# A minibinder against a Pinctada C1q domain-containing protein

Target, a C1q domain-containing protein from Pinctada (possibly a single domain of it): MAIMGNDLVNPSTNHIIIFNHVMTNVGNAYNPYTGTFITPFSGTYFFALALGSPTAAGGHLGIWLQRNGTQVAYLFFDLHSQYWVKRTDTTAIHMKKGDSLYAIILTAAGNHTIAGGLHSNLSGFLIQAD

Starting design, a 71-residue minibinder: MSFFYPEEMKKKNKEEKKQAIVSLRGMLEVIFDNFVSVAERQIFQGEDNTEKLELQFEVMKMIIKTIKELQ

Predicted complex (target, then binder):
Amino acid sequence: MAIMGNDLVNPSTNHIIIFNHVMTNVGNAYNPYTGTFITPFSGTYFFALALGSPTAAGGHLGIWLQRNGTQVAYLFFDLHSQYWVKRTDTTAIHMKKGDSLYAIILTAAGNHTIAGGLHSNLSGFLIQAD
Amino acid sequence: MSFFYPEEMKKKNKEEKKQAIVSLRGMLEVIFDNFVSVAERQIFQGEDNTEKLELQFEVMKMIIKTIKELQ
């Protein structure tokens, strides 16, 4: 189902971002109830994160990509722009079978929104199996 | 959200492969956007991001190869 109508408006810190539109999910590794990817294969992964945030008045928003609670990527939005802001980051990390990966809000202030739909996505690619 | 295991993707049916190609093109765009940002930091802020840029380029090549194999 499309997630375009489901912006995250003023989510609290420690909120895990759930990417509802699952396109490719080998072994059902992504859990849409927890917003976590649990890898079925040990190996080196490449992750790409993109988040869009609509214009807001005087806020900020910081998102970590975490593996088992360890920060592996970070996006920060200074929401003073009158234009949409899109941020991207990429990271390569080793994951053991059963390791978890998720995007989580760790800092937020003022009005802040994460755009739903195709504006915000997380992708992973197994680049080398163990 | 999309996760790609190239060897597993080859086993999928035609419609699943078509969807994977769309998703892989999306991932390629995100990587390229970040590649440009990382390169700009190296050029203008003196950061040494050579290893990251090289890896991003290799992954982009792997994605292109995977798309061609799924067609």
């Amino acid at each position: 189902m499309a997630i375009m109508g489901n912006d995250l408006v003023n989510p609290s810190t420690n909120h895990i971002i759930i990417f509802n539109h699952v396109m490719t999910n080998v072994g059902n590794a992504y859990n849409p109830y927890t917003g976590t990817f649990i890898t079925p294969f040990s190996g080196t992964y490449f992750f790409a994160l993109a988040l869009g945030s609509p214009t807001a008045a005087g806020g900020h928003l910081g998102i970590w990509l975490q593996r088992n609670g360890t920060q592996v990527a970070y996006l920060f939005f200074d929401l003073h722009s009158q234009y949409w802001v899109k941020r991207t980051d990429t990271t390569a990390i080793h994951m053991k079978k059963g390791d978890s990966l998720y995007a989580i809000i760790l800092t937020a202030a003022g009005n802040h929104t994460i755009a739903g739909g195709l504006h915000s996505n997380l992708s992973g690619f197994l680049i080398q199996a163990d | 959200m999309s996760f790609f295991y190239p060897e597993e993707m080859k086993k999928k049916n035609k419609e699943e492969k078509k969807q994977a190609i769309v998703s892989l093109r999306g991932m390629l765009e995100v990587i390229f956007d970040n590649f440009v940002s990382v390169a700009e930091r190296q050029i203008f802020q003196g950061e040494d991001n050579t290893e990251k840029l090289e890896l991003q380029f290799e992954v982009m090549k792997m994605i292109i190869k995977t798309i061609k194999e799924l067609q």

The site combined a largely hydrophobic stretch of target strands, including F46, A48, G124, F125 and L126, with a loop around M23 to V26 and a polar patch at T88 to T90. The binder inserted a short N-terminal strand between target T24 and G124, followed by a loop and helix 1, and laid helices 2 and 3 across the strands. All structures and changes in binding described here were predicted, and none was measured. Each step edited the reference, meaning the best design up to that point, and was compared with it.

## Helix 2 and the binder's loop

Step 1 made the edit A20->T in helix 2, and the predicted effect was negative. Like the alanine, the threonine only grazed target T24. The differences lay at the binder's N-terminus, where M1 lost backbone hydrogen bonds to target H21 and M23, and F3 lost its bond to T24. New contacts from binder M1 and S2 apparently did not compensate. The starting design remained the reference.

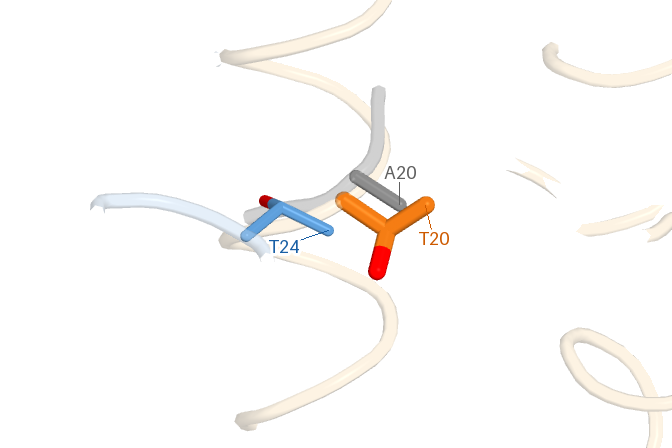
A20->T beside target T24, with the old side chain in gray, the new one in orange and target residues in blue. Only one of the repeated predictions is pictured each time, with dashes for its possible hydrogen bonds; only those that persist from model to model count as bonds in the text.

With S23->I, also in helix 2, step 2 came out far behind in the prediction. The serine had made only glancing contact with target M23, and the variant could not be placed reliably on the target. A bulky, branched side chain may not have fitted here, though the contacts did not establish this.

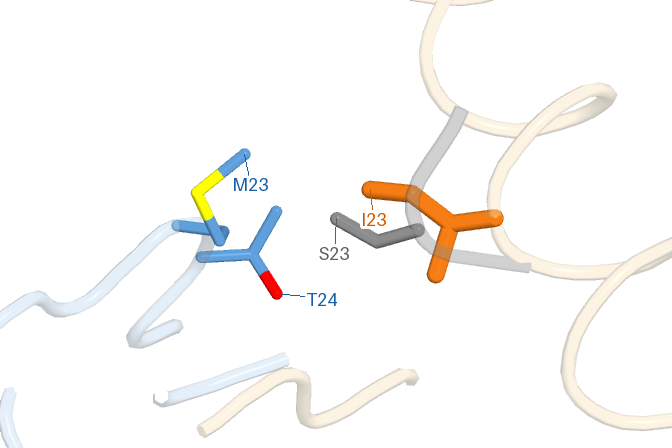
S23->I with target M23 and T24.

Step 3 combined Y5->D in the loop with S23->G, and was expected to be a much weaker binder. The tyrosine had rested against target V26, P40, F41, Y45 and L126. One edit removed that ring, while the other put flexible glycine into a helix. No dependable binding mode emerged, and the two effects could not be separated.

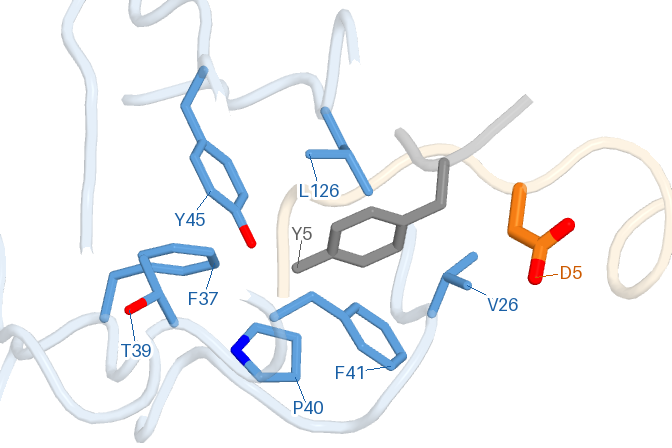
Y5->D with target V26, F37, P40, F41, Y45 and L126.

For step 4, L24->F and D33->N in helix 2, the predicted effect was strongly negative. Binder L24 had leaned on target F125, and D33 had hydrogen-bonded to target T88. The variant's placement was uncertain. A larger ring might have crowded F125, or a neutral amide might have been a poorer partner for the threonine hydroxyl.

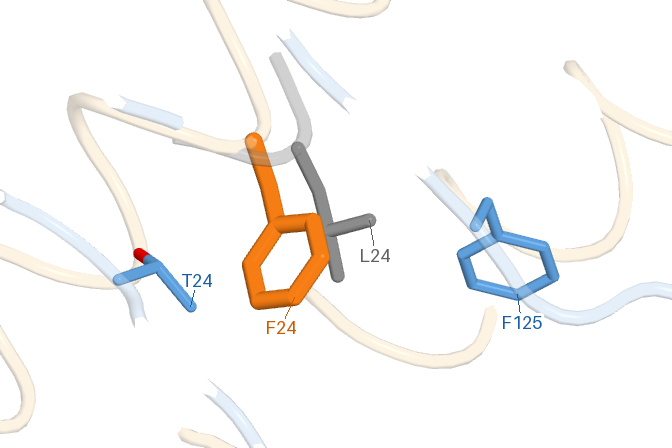
L24->F with target T24 and F125.

## The N-terminal strand and the surrounding helices

F4->K, the only edit in step 5, left the design far behind in the prediction. The phenylalanine had sat against target T24 and F125 while its backbone paired with G124 and L126. The lysine variant had no convincing position on the target, plausibly because a charged, flexible chain could not replace a ring in this hydrophobic spot.

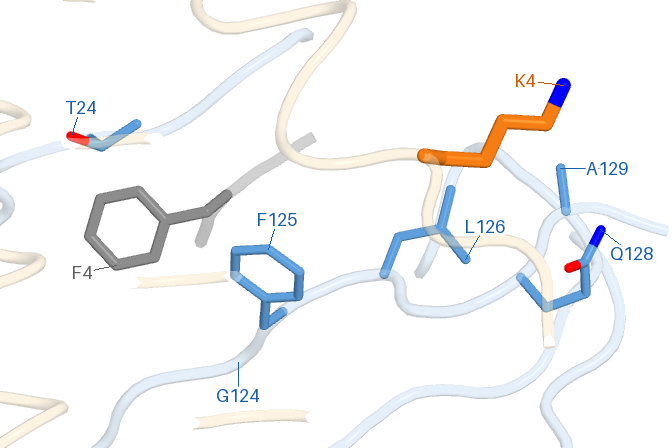
F4->K laid onto the earlier design's pose, with target T24, G124, F125 and L126.

Step 6 paired Y5->D with E54->K in helix 3, and was expected to be a stronger binder. The aspartate kept contact with target V26 and L126 but gave up P40, F41 and Y45. Position 54 had no stable contact with the target before or after. Binder F3 left target F47, met V26 and L126, and gained a backbone hydrogen bond to V26, while binder M27 lost touch with F46.

Better strand pairing may explain the gain, though neither edit could be credited alone. Both were carried into the new reference. Since Y5->D was tolerated here, the glycine became the likelier cause of the result in step 3.

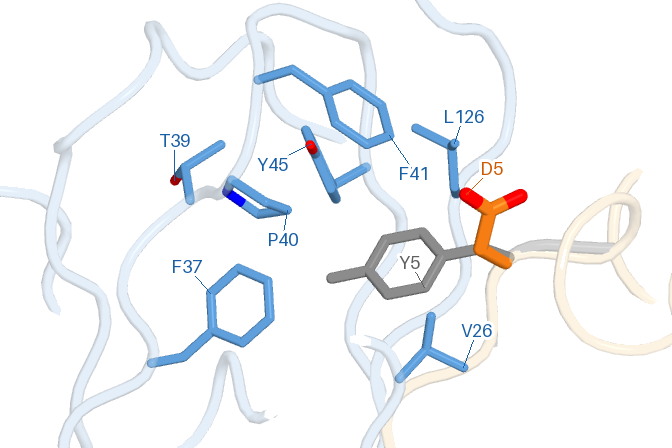
Y5->D with target V26, P40, F41, Y45 and L126.

Step 7 introduced S2->Y in the strand and N34->S in helix 2, with a strongly negative predicted effect. Binder S2 had paired through its backbone with target L122 and G124, whereas the tyrosine merely brushed L126. Binder M1 and F3 also lost backbone bonds, suggesting a displaced strand. N34 had hydrogen-bonded to target T88 and T90 and lain against D89, but the shorter serine kept only a bond from its backbone to T88. New contacts from binder V22 and S23 to the target loop evidently did not offset these losses.

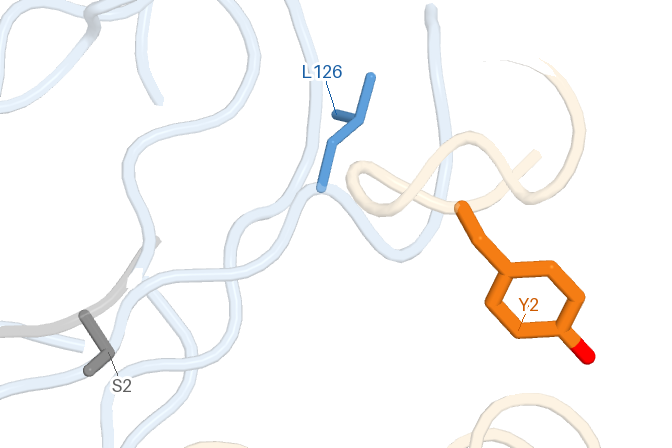
S2->Y near target L126, with the old binder laid onto the new pose.

The edits of step 8, F4->L and E8->D in helix 1, were expected to give a much weaker binder. Both shortened a side chain at the interface: F4 had reached target T24 and F125, and E8 had reached V26. The resulting complex was too uncertain to interpret. Leucine may have filled the ring's space poorly, but the aspartate could also have contributed.

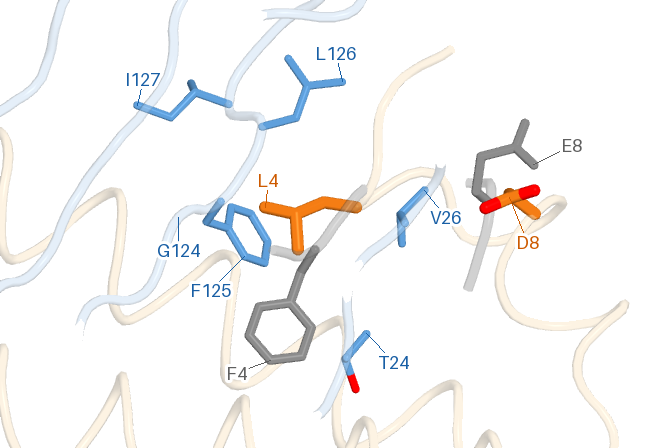
F4->L and E8->D laid onto the earlier design's pose, with target T24, V26, G124, F125 and L126.

Step 9 restored the loop tyrosine with D5->Y and added M27->Y in helix 2. It came out far behind in the prediction, without a trustworthy placement. D5 had touched target V26 and L126, and M27 had stretched across A48, S123, G124 and F125. Because the starting design had accommodated Y5, suspicion fell mainly on position 27, where a rigid ring might not fit the space a flexible methionine had filled.

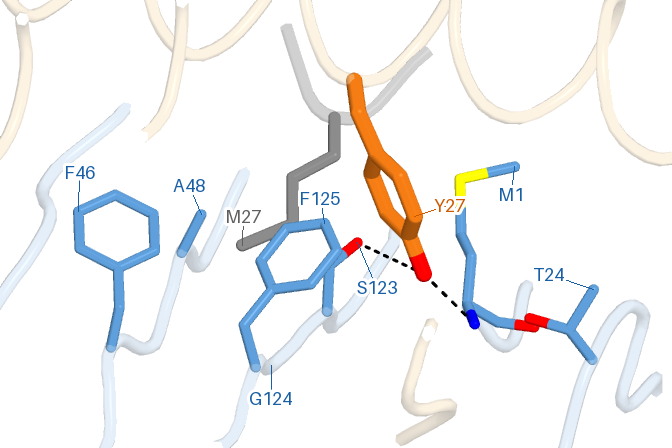
M27->Y with target F46, A48, S123, G124 and F125.

In step 10, F3->R and Q19->E had a large negative predicted effect. Binder F3 had been nested among target V26, A29, F37, Y45, G124 and L126, and Q19 in helix 2 had lain against target M23. The variant found no well-defined position. Burying arginine in a hydrophobic pocket seemed the more likely problem, although the glutamate also put a charge beside a nonpolar residue.

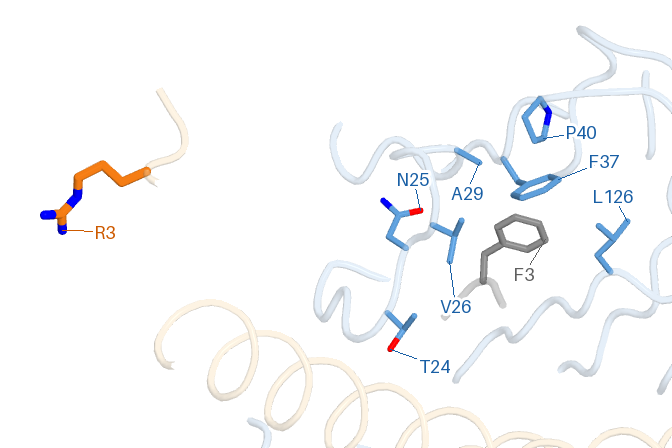
F3->R laid onto the earlier design's pose, with target T24, V26, A29, F37 and L126.

Step 11 replaced both strand phenylalanines, F3->I and F4->I, and was expected to be a far weaker binder. I4 preserved the contacts of F4. I3 still met target F37, Y45, G124 and L126 and added F47 and F125, but lost V26, A29 and the backbone bonds to T24 and V26. Binder M1 and S2 lost backbone bonds as well, while M27 regained target F46. Hydrophobicity alone thus seemed insufficient, and the rings may have helped hold the strand against both its neighbours.

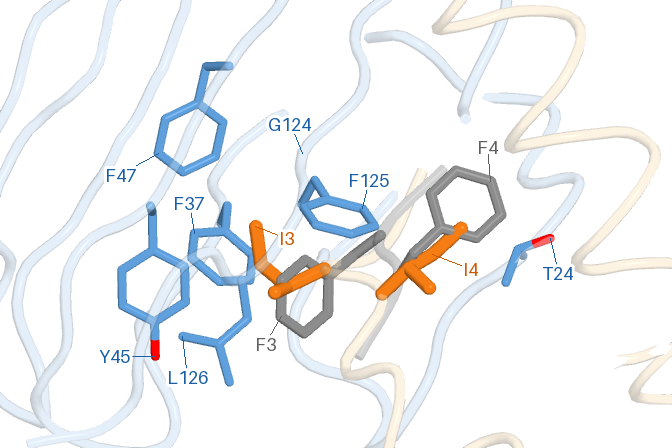
F3->I and F4->I with target T24, F37, Y45, F47, G124, F125 and L126.

## The helical face and the rim of the site

Step 12 made two edits in helix 3, K54->E and Q56->M, and fell far behind in the prediction. K54 had made no lasting contact with the target, while Q56 had hydrogen-bonded to target T90, a role methionine is poorly suited to. The variant could not be positioned with confidence. Losing that bond was a plausible cause, but reversing the charge at 54 might also have mattered.

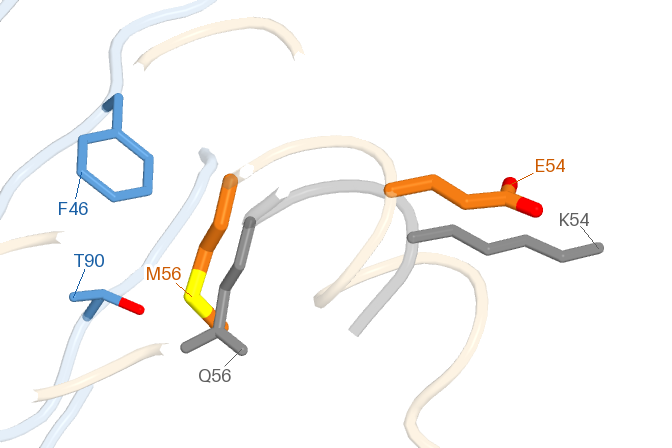
Q56->M and K54->E with target F46 and T90.

For M9->L in helix 1, step 13, the predicted effect was positive. The methionine had touched target T24 and V26, and the leucine touched only V26, so the local contacts did not explain the gain. Binder M1, however, exchanged its backbone bond to target M23 for one to F19 and settled against F37 and F47. The more compact leucine may have let the N-terminus seat better. This design became the reference, retaining D5 and K54.

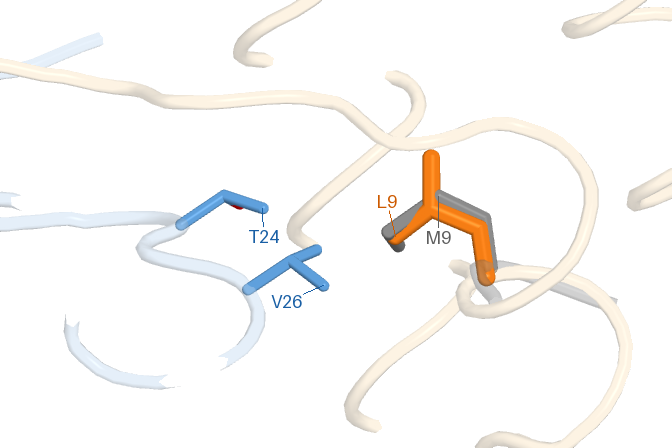
M9->L with target T24 and V26.

Step 14 tried N34->R, which was expected to be a weaker binder. The arginine stayed against target T88 to T90, kept the bond to the T88 backbone and formed a salt bridge with D89. However, the asparagine's other hydrogen bonds to T88 and T90 disappeared, as did the salt bridge from binder K52 to D89. Binder M1 also traded its bond to target F19 for one to A2, and F3 left A29. The arginine apparently just took over an existing salt bridge. Together with the serine in step 7, this suggested that a mid-sized amide suited the patch.

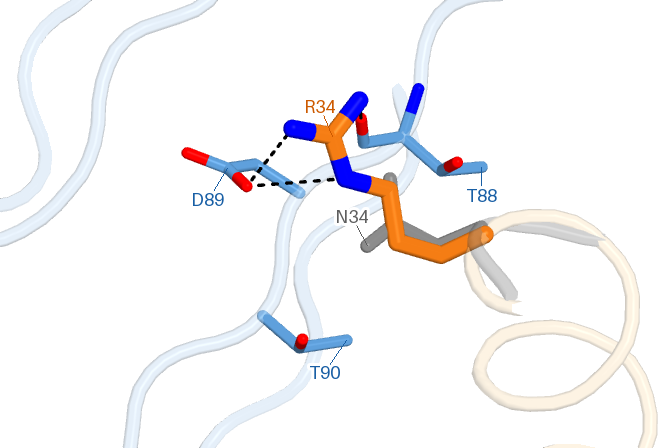
N34->R with target T88, D89 and T90.

With L24->A and G26->S in helix 2, step 15 came out far behind in the prediction. The alanine no longer reached target F125. The serine touched the target's M1, where glycine had made no consistent contact. The binder's own M1 lost its bond to target F19 and its contacts with Y30 and F37, although Q56 gained F46. Uncovering part of F125 or disturbing the N-terminus could each have been responsible.

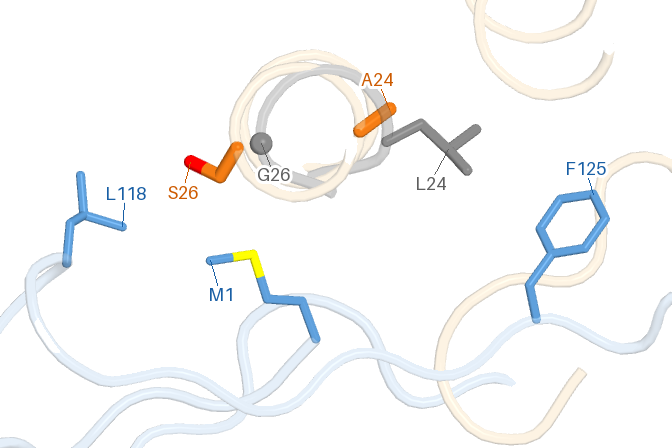
G26->S and L24->A with target M1, L118 and F125.

Step 16, D5->N, came out about level in the prediction, so the reference was kept. The asparagine still met target V26 but no longer L126, and binder F3 lost contact with target A29. A negative charge therefore seemed unnecessary at this loop position.

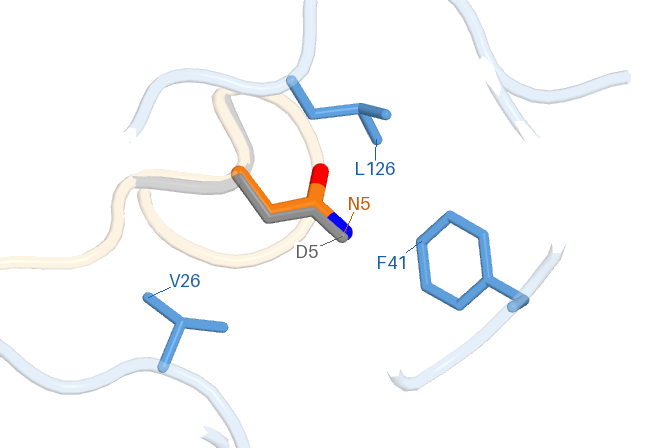
D5->N with target V26, F41 and L126.

## The final design

The best design overall was the one from step 13, carrying Y5->D, M9->L and E54->K. It was expected to be a much stronger binder than the start, and its interface was modelled with confidence.

Final sequence: MSFFDPEELKKKNKEEKKQAIVSLRGMLEVIFDNFVSVAERQIFQGEDNTEKLKLQFEVMKMIIKTIKELQ

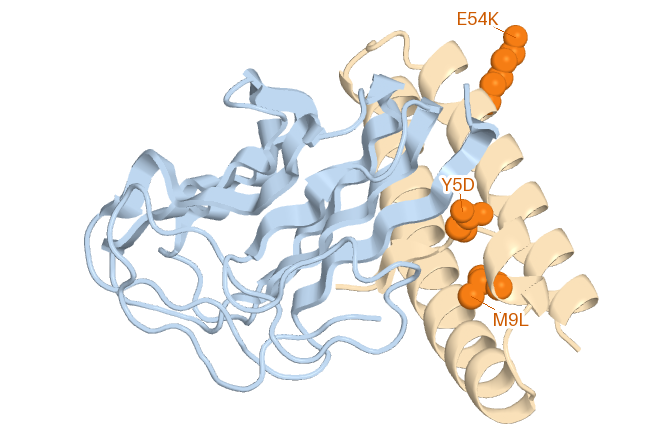
The final complex, with the target in pale blue, the binder in pale orange and side chains that differ from the start as orange spheres.

## What the target wants

The predictions favored an N-terminal strand paired on both sides, with target T24 and V26 on one and L122, G124 and L126 on the other. Its preferred residues were M1 against target F37 and F47, a small S2, and aromatic F3 and F4, facing the F37/Y45 pocket and F125 respectively. Just beyond it, aspartate or asparagine served at binder position 5, and leucine was preferred to methionine at 9.

On the helices, the favored designs kept medium-sized hydrophobics, including L24, M27, V30, I31, V59 and M62, over target F46, A48, F125 and I127. They met target T88 to T90 with polar D33, N34, K52 and Q56. K54 was retained, though its own contribution remained unknown.

The predictions argued against charged or smaller replacements for the strand phenylalanines, branched residues at binder positions 20 and 23, resizing 24 or 27, and giving up hydrogen bonds to target T88 and T90. The evidence was most direct for positions 4, 9, 20, 23 and 34, where single edits changed the outcome.